User: How can a small helical binder cover a patch that mixes greasy side chains with charged and polar ones? The target is a DUF4406 domain-containing protein from unclassified Caudoviricetes.

Target sequence: MNIDLRKVPERATHYSHETEGRRAAYWRLEDGKAREVWIVETDGCLWHAENPKLSPGDAALPLIRRLYLSGPMSGLPEFNYPAFHAEAGRLRALGYHVENPAENDAPPCGTWQAFMRKAIAQLITCEAVALLPGWTESRGALLERQLAVTLGMPTVQSARITNPHTEAQTWHAELIK

Starting minibinder: NSSSESEEIAETVEAVARIAERFIEMSGIDDAEVQRHLRRLRRAKSERQLRRRLRELMNLLNRKADERDAAAARR

Backbone model:
């Protein structure tokens, strides 16, 4: 019973696994209240309802679909862009939407500050941060992680992001403290 | 419960606001509009509001930087 991130409803925030007496479902939860549900039918189609009477309760797991890629650039060959692009490709092949700052246009002034302003705007649209090796040596990556942790966003080493169908629990177990 | 959550959110809001102040300082863009957005950020009552208002502030800074750079390029 696997989640295909490409088939998840755009507005869904959580999911619940299929159990013996209950089908798998996606949910839009706002302030803990179920506003929408998409029940996975036996044919793979989704049955949709607004303001359902049912609630997932403790069975709801957060969906993580939008990742910000963070890591060192300054002082590395080619600004470490090959590593960013390779990892973005890998994560996208798993079905994630990836905000990769190495894909940003160079700011006209070329300053670290200009780059960071764009990067932070991207980061705060994401649901989690994926950290490339060497992030502890990067002023930008440390600042990005500090902001993410402060905002309650999961932060994990990028290489530990594998099968998206069980990622919610892996995300929580792999958080960098 | 509710009181404890409000206190925790206020602490998070202030921590994020200090980070936002560093971005304003580093950008070199600090005017009345930017300060209004920072005040709105400080009044957030939930993590969702805080995140939205931070995004609005960062987008504002980027827009003003783009306008500054475009004006410089036309010279």
């Amino acid at each position: 019973m696997n989640i295909d991130l490409r088939k998840v409803p755009e507005r869904a925030t959580h999911y619940s696994h299929e159990t013996e007496g209950r089908r798998a479902a996606y949910w839009r939860l706002e302030d803990g209240k179920a506003r929408e549900v998409w029940i996975v039918e036996t044919d793979g189609c989704l049955w949709h309802a607004e303001n359902p009477k049912l609630s997932p309760g403790d069975a709801a797991l957060p969906l993580i679909r939008r990742l910000y890629l963070s890591g060192p650039m300054s002082g590395l060959p080619e600004f470490n862009y090959p590593a960013f692009h390779a990892e973005a490709g890998r994560l996208r092949a798993l079905g994630y939407h990836v905000e990769n700052p190495a894909e940003n246009d160079a700011p006209p002034c070329g300053t670290w500050q200009a780059f960071m302003r764009k990067a932070i705007a991207q980061l705060i649209t994401c649901e989690a941060v994926a950290l490339l090796p060497g992030w502890t040596e990067s002023r930008g990556a440390l600042l990005e992680r500090q902001l993410a942790v402060t905002l309650g966003m999961p932060t994990v080493q990028s290489a530990r992001i594998t099968n998206p169908h069980t990622e919610a629990q892996t995300w929580h177990a792999e958080l960098i403290k | 419960n509710s009181s404890s959550e409000s206190e925790e959110i206020a602490e998070t809001v202030e921590a994020v606001a200090r980070i936002a102040e560093r971005f304003i300082e580093m950008s070199g863009i600090d005017d009345a509009e930017v300060q209004r957005h920072l005040r709105r950020l400080r009044r957030a009552k939930s993590e969702r509001q805080l995140r939205r208002r931070l995004r609005e502030l960062m987008n504002l800074l980027n827009r003003k930087a783009d306008e500054r750079d475009a004006a410089a390029a036309r010279r």

Reply: It has to bury hydrophobic surface without stranding polar groups. Binder helices 1 and 3 face a mostly helical site, including target I120, I124, L147 and L151, with R117 nearby. All structures and outcomes here are computed, not measured.

User: Does E47Q strengthen binding?

Reply: Yes, predicted binding improves, and this becomes the parent. E47 grazes target L151, while Q47 grazes T150 too. Elsewhere, binder F23 gains contact with target M116, and binder R22 loses its hydrogen bond to Q146. Removing a charge beside a greasy patch may help.

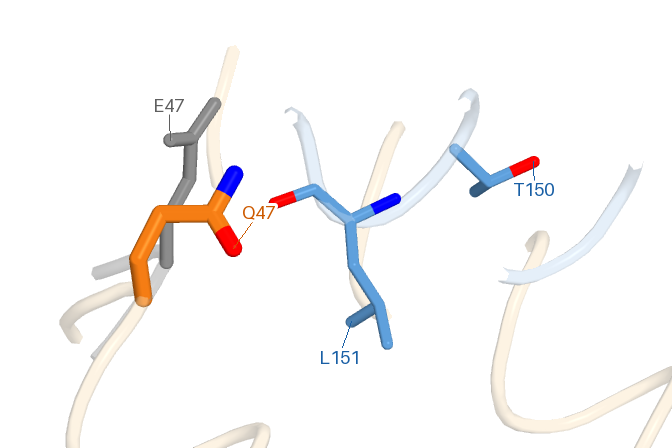
E47Q near target T150 and L151, with the old side chain gray, the new one orange and target residues blue. Throughout, dashed lines are the polar contacts of just the one model drawn; the text follows the consensus of the predictions, so the two can differ.

User: How's binding affected by R48K?

Reply: Hardly at all in the prediction, so the parent stays. Neither positive side chain keeps a steady contact with the target.

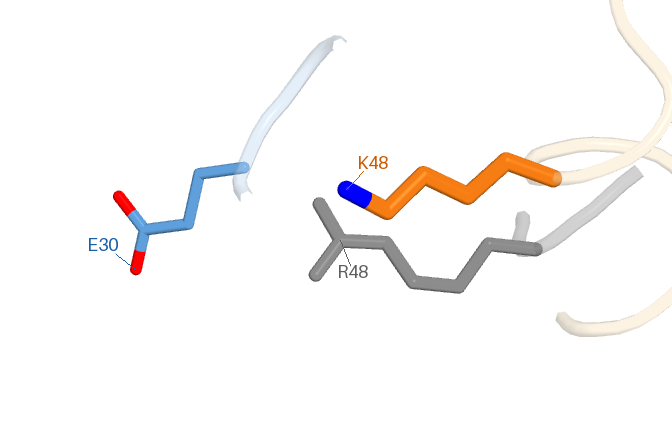
R48K with target E30.

User: Is the R51L variant going to bind worse?

Reply: Yes, far worse, as modelled. R51 hydrogen-bonds to the backbone of target I124 and C126 and rests against M153. Leucine's side chain cannot make those bonds, which may be why the variant has no reliable placement.

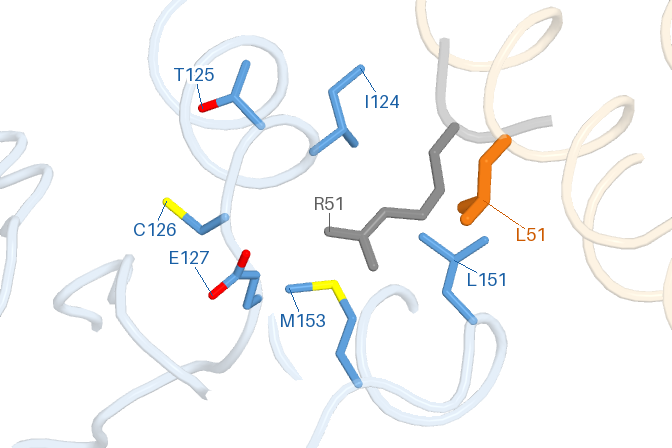
R51L with target I124, C126 and M153.

User: Does R55L strengthen binding?

Reply: Yes, the predicted gain is large, making this the new parent. R55 lies against target I124, whereas L55 also fits against A121 and T125. A compact hydrophobic side chain probably suits this largely nonpolar spot better than a long, charged one.

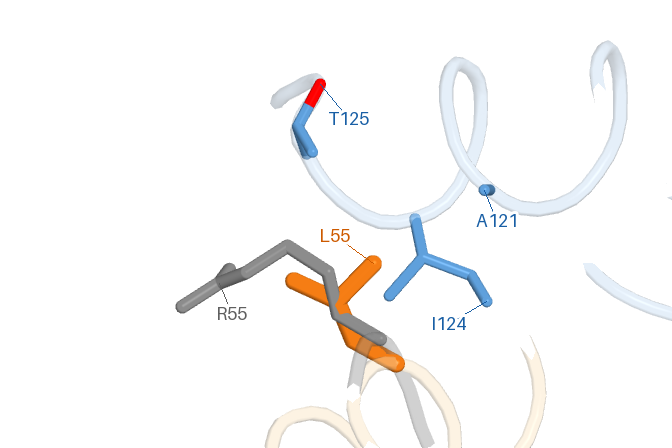
R55L with target A121, I124 and T125.

User: What does A73L do to binding?

Reply: Little, by the prediction, and it is not kept. A73 has no lasting contact. L73 reaches target P108, and binder D69 meets C109, but these peripheral additions seem unimportant.

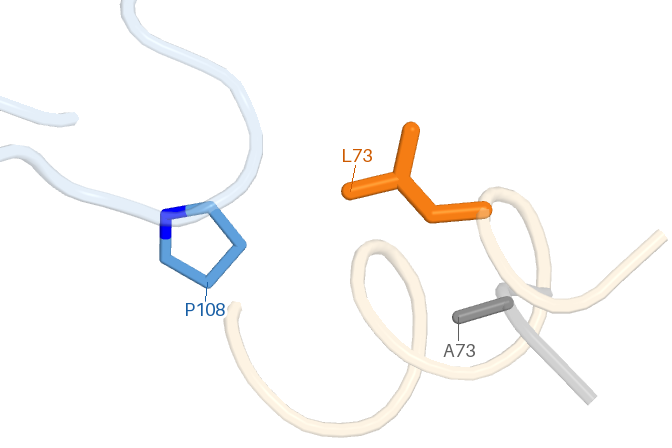
A73L with target P108.

User: Will the A65V variant bind worse?

Reply: Yes, it is expected to. Alanine only brushes target R117, while valine presses against it. Although binder R68 no longer sits near that like charge, the variant loses ground, perhaps because branched valine crowds R117 or suits the helix less well.

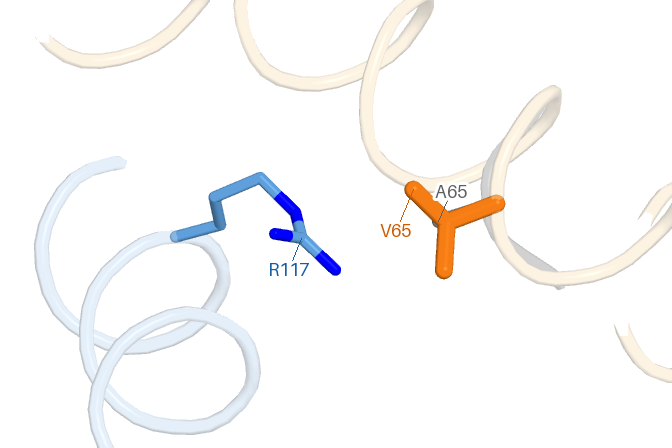
A65V with target R117.

User: Does L61F strengthen binding?

Reply: No, predicted binding gets much weaker. Leucine skims target R117, whereas phenylalanine packs against it, and binder N62 loses a hydrogen bond to that arginine. The ring may disturb a useful polar arrangement.

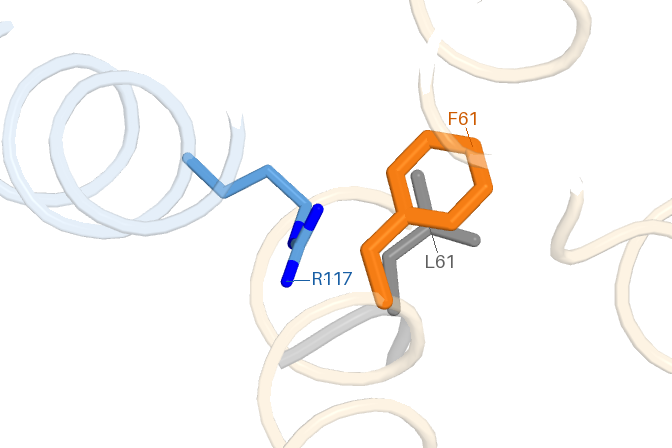
L61F with target R117.

User: How's binding affected by N62Y?

Reply: Very negatively, in the model. N62 nestles against target R117 and hydrogen-bonds to it, backbone included. With tyrosine, the binder's position becomes uncertain. The bulky ring probably cannot reproduce the small amide's geometry.

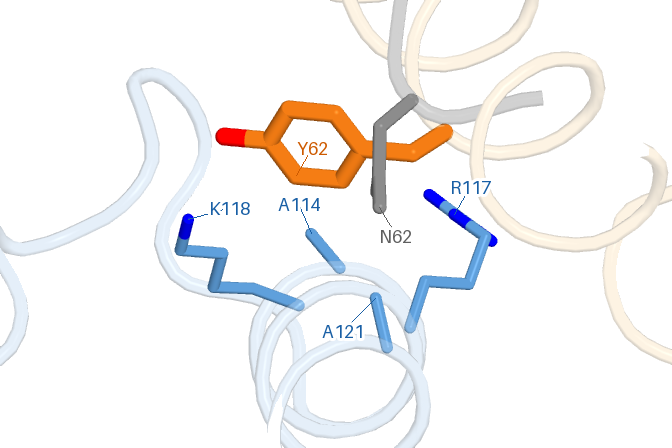
N62Y with target A114, R117, K118 and A121.

User: Is R48N going to make binding worse?

Reply: No, predicted binding is about equal, and the parent stands. Asparagine, like arginine, finds no steady target partner, so the charge here appears dispensable.

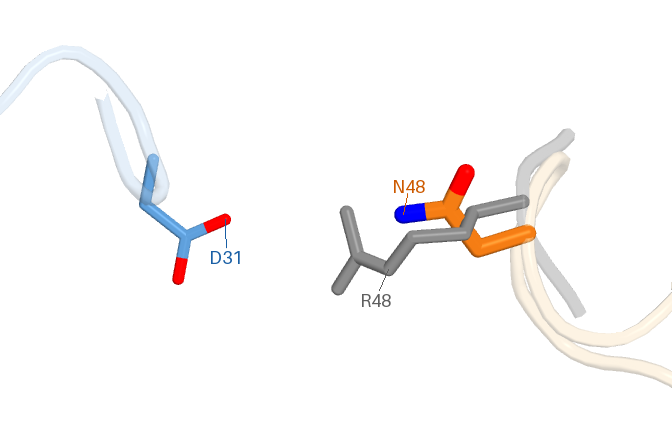
R48N with target D31.

User: Does R22L+M26Y+N59Q strengthen binding?

Reply: No, computed binding stays about the same, so none is kept. Position 22 loses glancing contacts with target L143 and Q146, and 59 loses one with A121. Y26 keeps methionine's contact with target Q113 but not W112. Binder S27 and R68 also move out of range of R117. These changes may be minor or may offset one another.

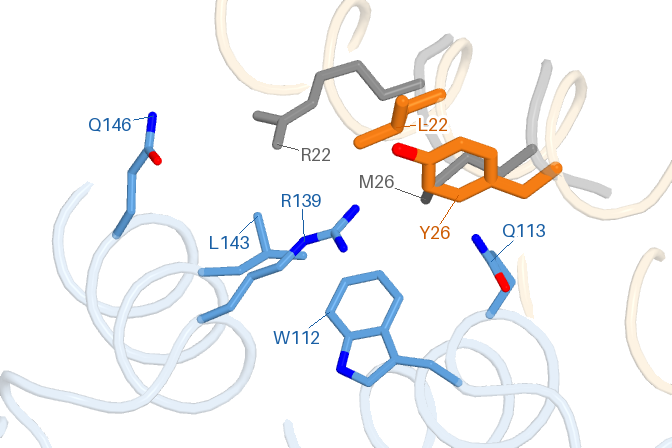
M26Y and R22L with target W112, Q113, L143 and Q146.

User: How does F23Y+L54Q+N62L affect binding?

Reply: The prediction is far worse, with no trustworthy arrangement of the complex. In the parent, F23 sits against target M116, R117, I120 and L143, L54 covers I124 and L147, and N62 bonds to R117. The mutations add polarity at hydrophobic contacts and remove it from a hydrogen-bonding position. Any of them could be responsible.

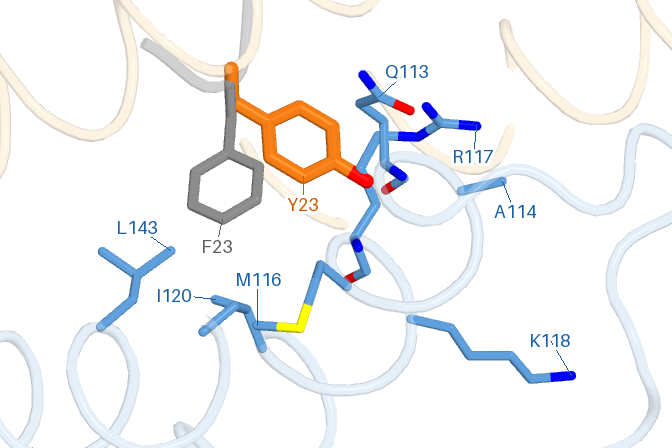
F23Y, laid onto the parent's pose, with target M116, R117, I120 and L143.

User: Will M26A bind worse?

Reply: No, about equally in the prediction, and the parent is unchanged. Alanine still touches target Q113 but loses W112. Binder I19 leaves target L147, and binder S27 and R68 leave R117. As with tyrosine here, losing W112 seems tolerable.

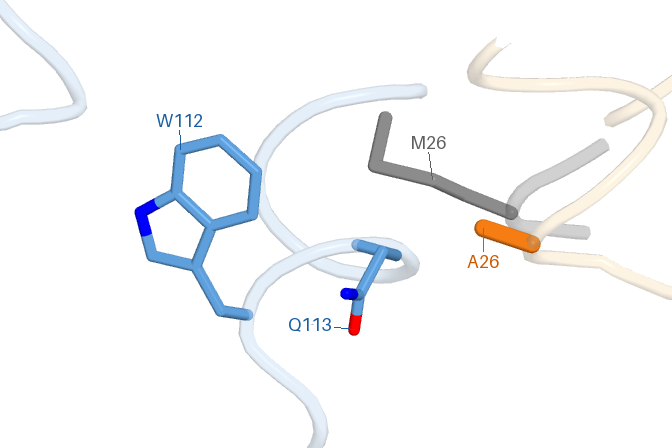
M26A with target W112 and Q113.

User: Does R51H+L55I+L61F strengthen binding?

Reply: No, it is predicted to be much weaker, and the docking is unresolved. Histidine probably cannot reach the backbone of target I124 and C126 as arginine does, and isoleucine reshapes the side chain covering A121, I124 and T125. L61F, beside target R117, is already damaging alone, so the others' shares are unknown.

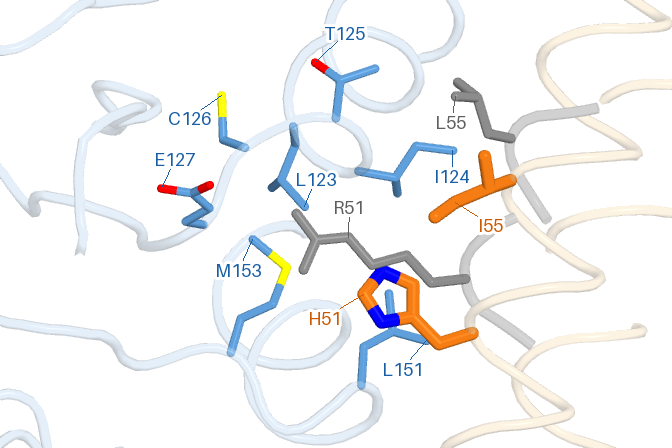
R51H and L55I with target I124, T125, C126 and M153.

User: How's binding affected by F23H+R51F+A65Q?

Reply: Predicted binding falls sharply, and no placement is convincing. Histidine brings polarity to the patch around target I120, phenylalanine cannot supply R51's hydrogen bonds, and glutamine adds bulk beside target R117. The effects cannot be separated, though every replacement of R51 so far accompanies a large loss.

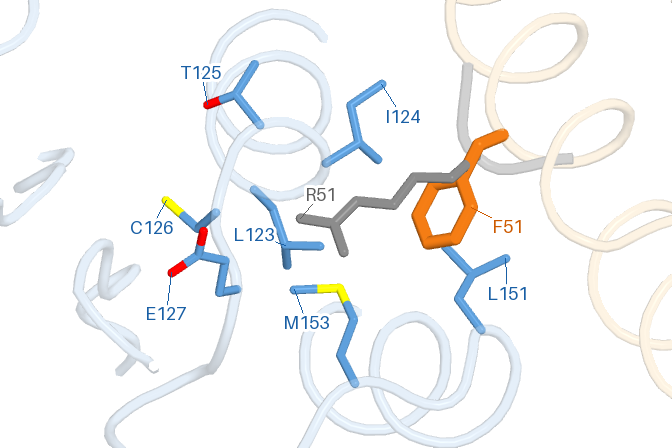
R51F with target I124, C126 and M153.

User: Is the L55W variant going to bind worse?

Reply: Yes, modelled binding is weaker than the parent's. Tryptophan touches target A121, I124 and T125 just as leucine does, so the contacts don't explain the drop. Its large ring may simply fit less comfortably.

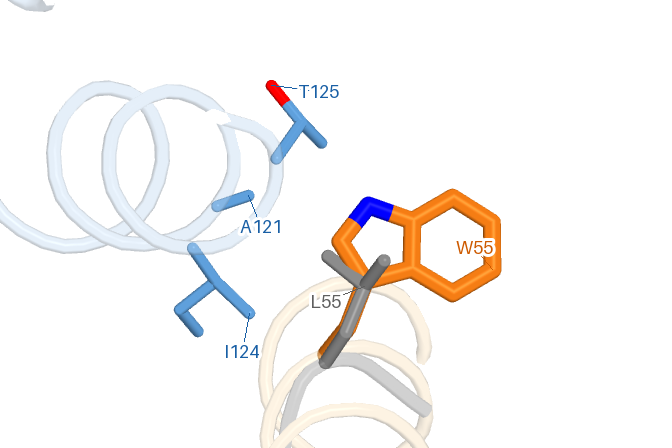
L55W with target A121, I124 and T125.

User: Does V16A+S27E+M58F strengthen binding?

Reply: Yes, predicted binding improves, and these mutations are carried forward. A16 retreats to a light touch on target T150. S27 only rests against target R117, while E27 forms a salt bridge with it, contacts Q113 and hydrogen-bonds to the A114 backbone. F58 keeps methionine's partners, R117 and I120.

Elsewhere, binder I19, F23 and L61 gain packing on target L143, Q113 and R117 respectively, while binder L54 loses L147. The charge pairing is a plausible contributor, but no mutation is tested alone.

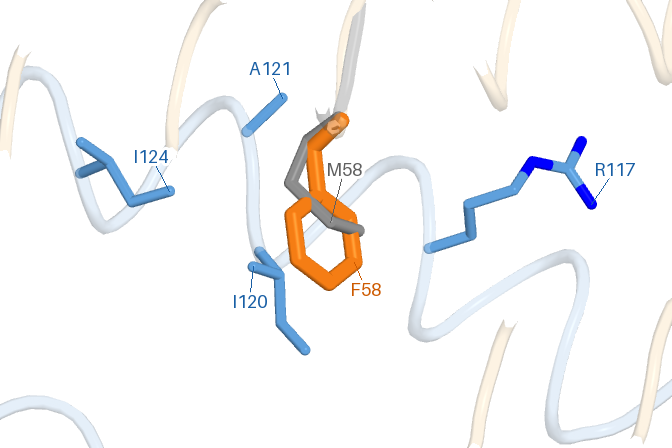
M58F with target R117, I120, A121 and I124.

User: Which design comes out best overall?

Reply: The one carrying V16A+S27E+E47Q+R55L+M58F. It is predicted to bind far better than the start, with a confidently modelled interface.

Final sequence: NSSSESEEIAETVEAAARIAERFIEMEGIDDAEVQRHLRRLRRAKSQRQLRRRLLELFNLLNRKADERDAAAARR

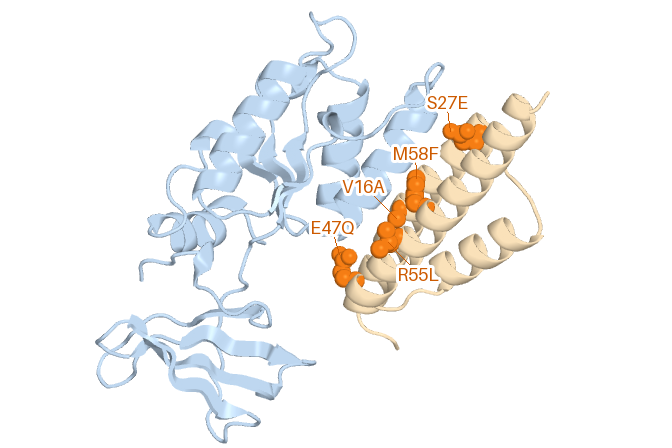
The final complex, with the target pale blue, the binder pale orange and side chains that differ from the start as orange spheres.

User: So what does this target want from a binder?

Reply: The predictions favor a hydrophobic center flanked by precise polar contacts. Binder I19, F23, L50, L54 and F58 cover the surface formed by target M116, I120, I124, L143, L147 and L151. Position 55 does best with leucine, against target A121, I124 and T125.

At one edge, they favor arginine at 51, bonding to the backbone of target I124 and C126. At the other, they favor asparagine at 62, bonding to target R117. The best design also pairs binder E27 with R117 and D66 with K118, and has neutral glutamine at 47.

Binder positions 26, 48 and 73 look tolerant. The predictions argue against replacing R51 or N62, putting tryptophan at 55, or adding bulk at 61 and 65 beside target R117. Polar substitutions at 23 and 54 also look risky, though they appear only in combinations.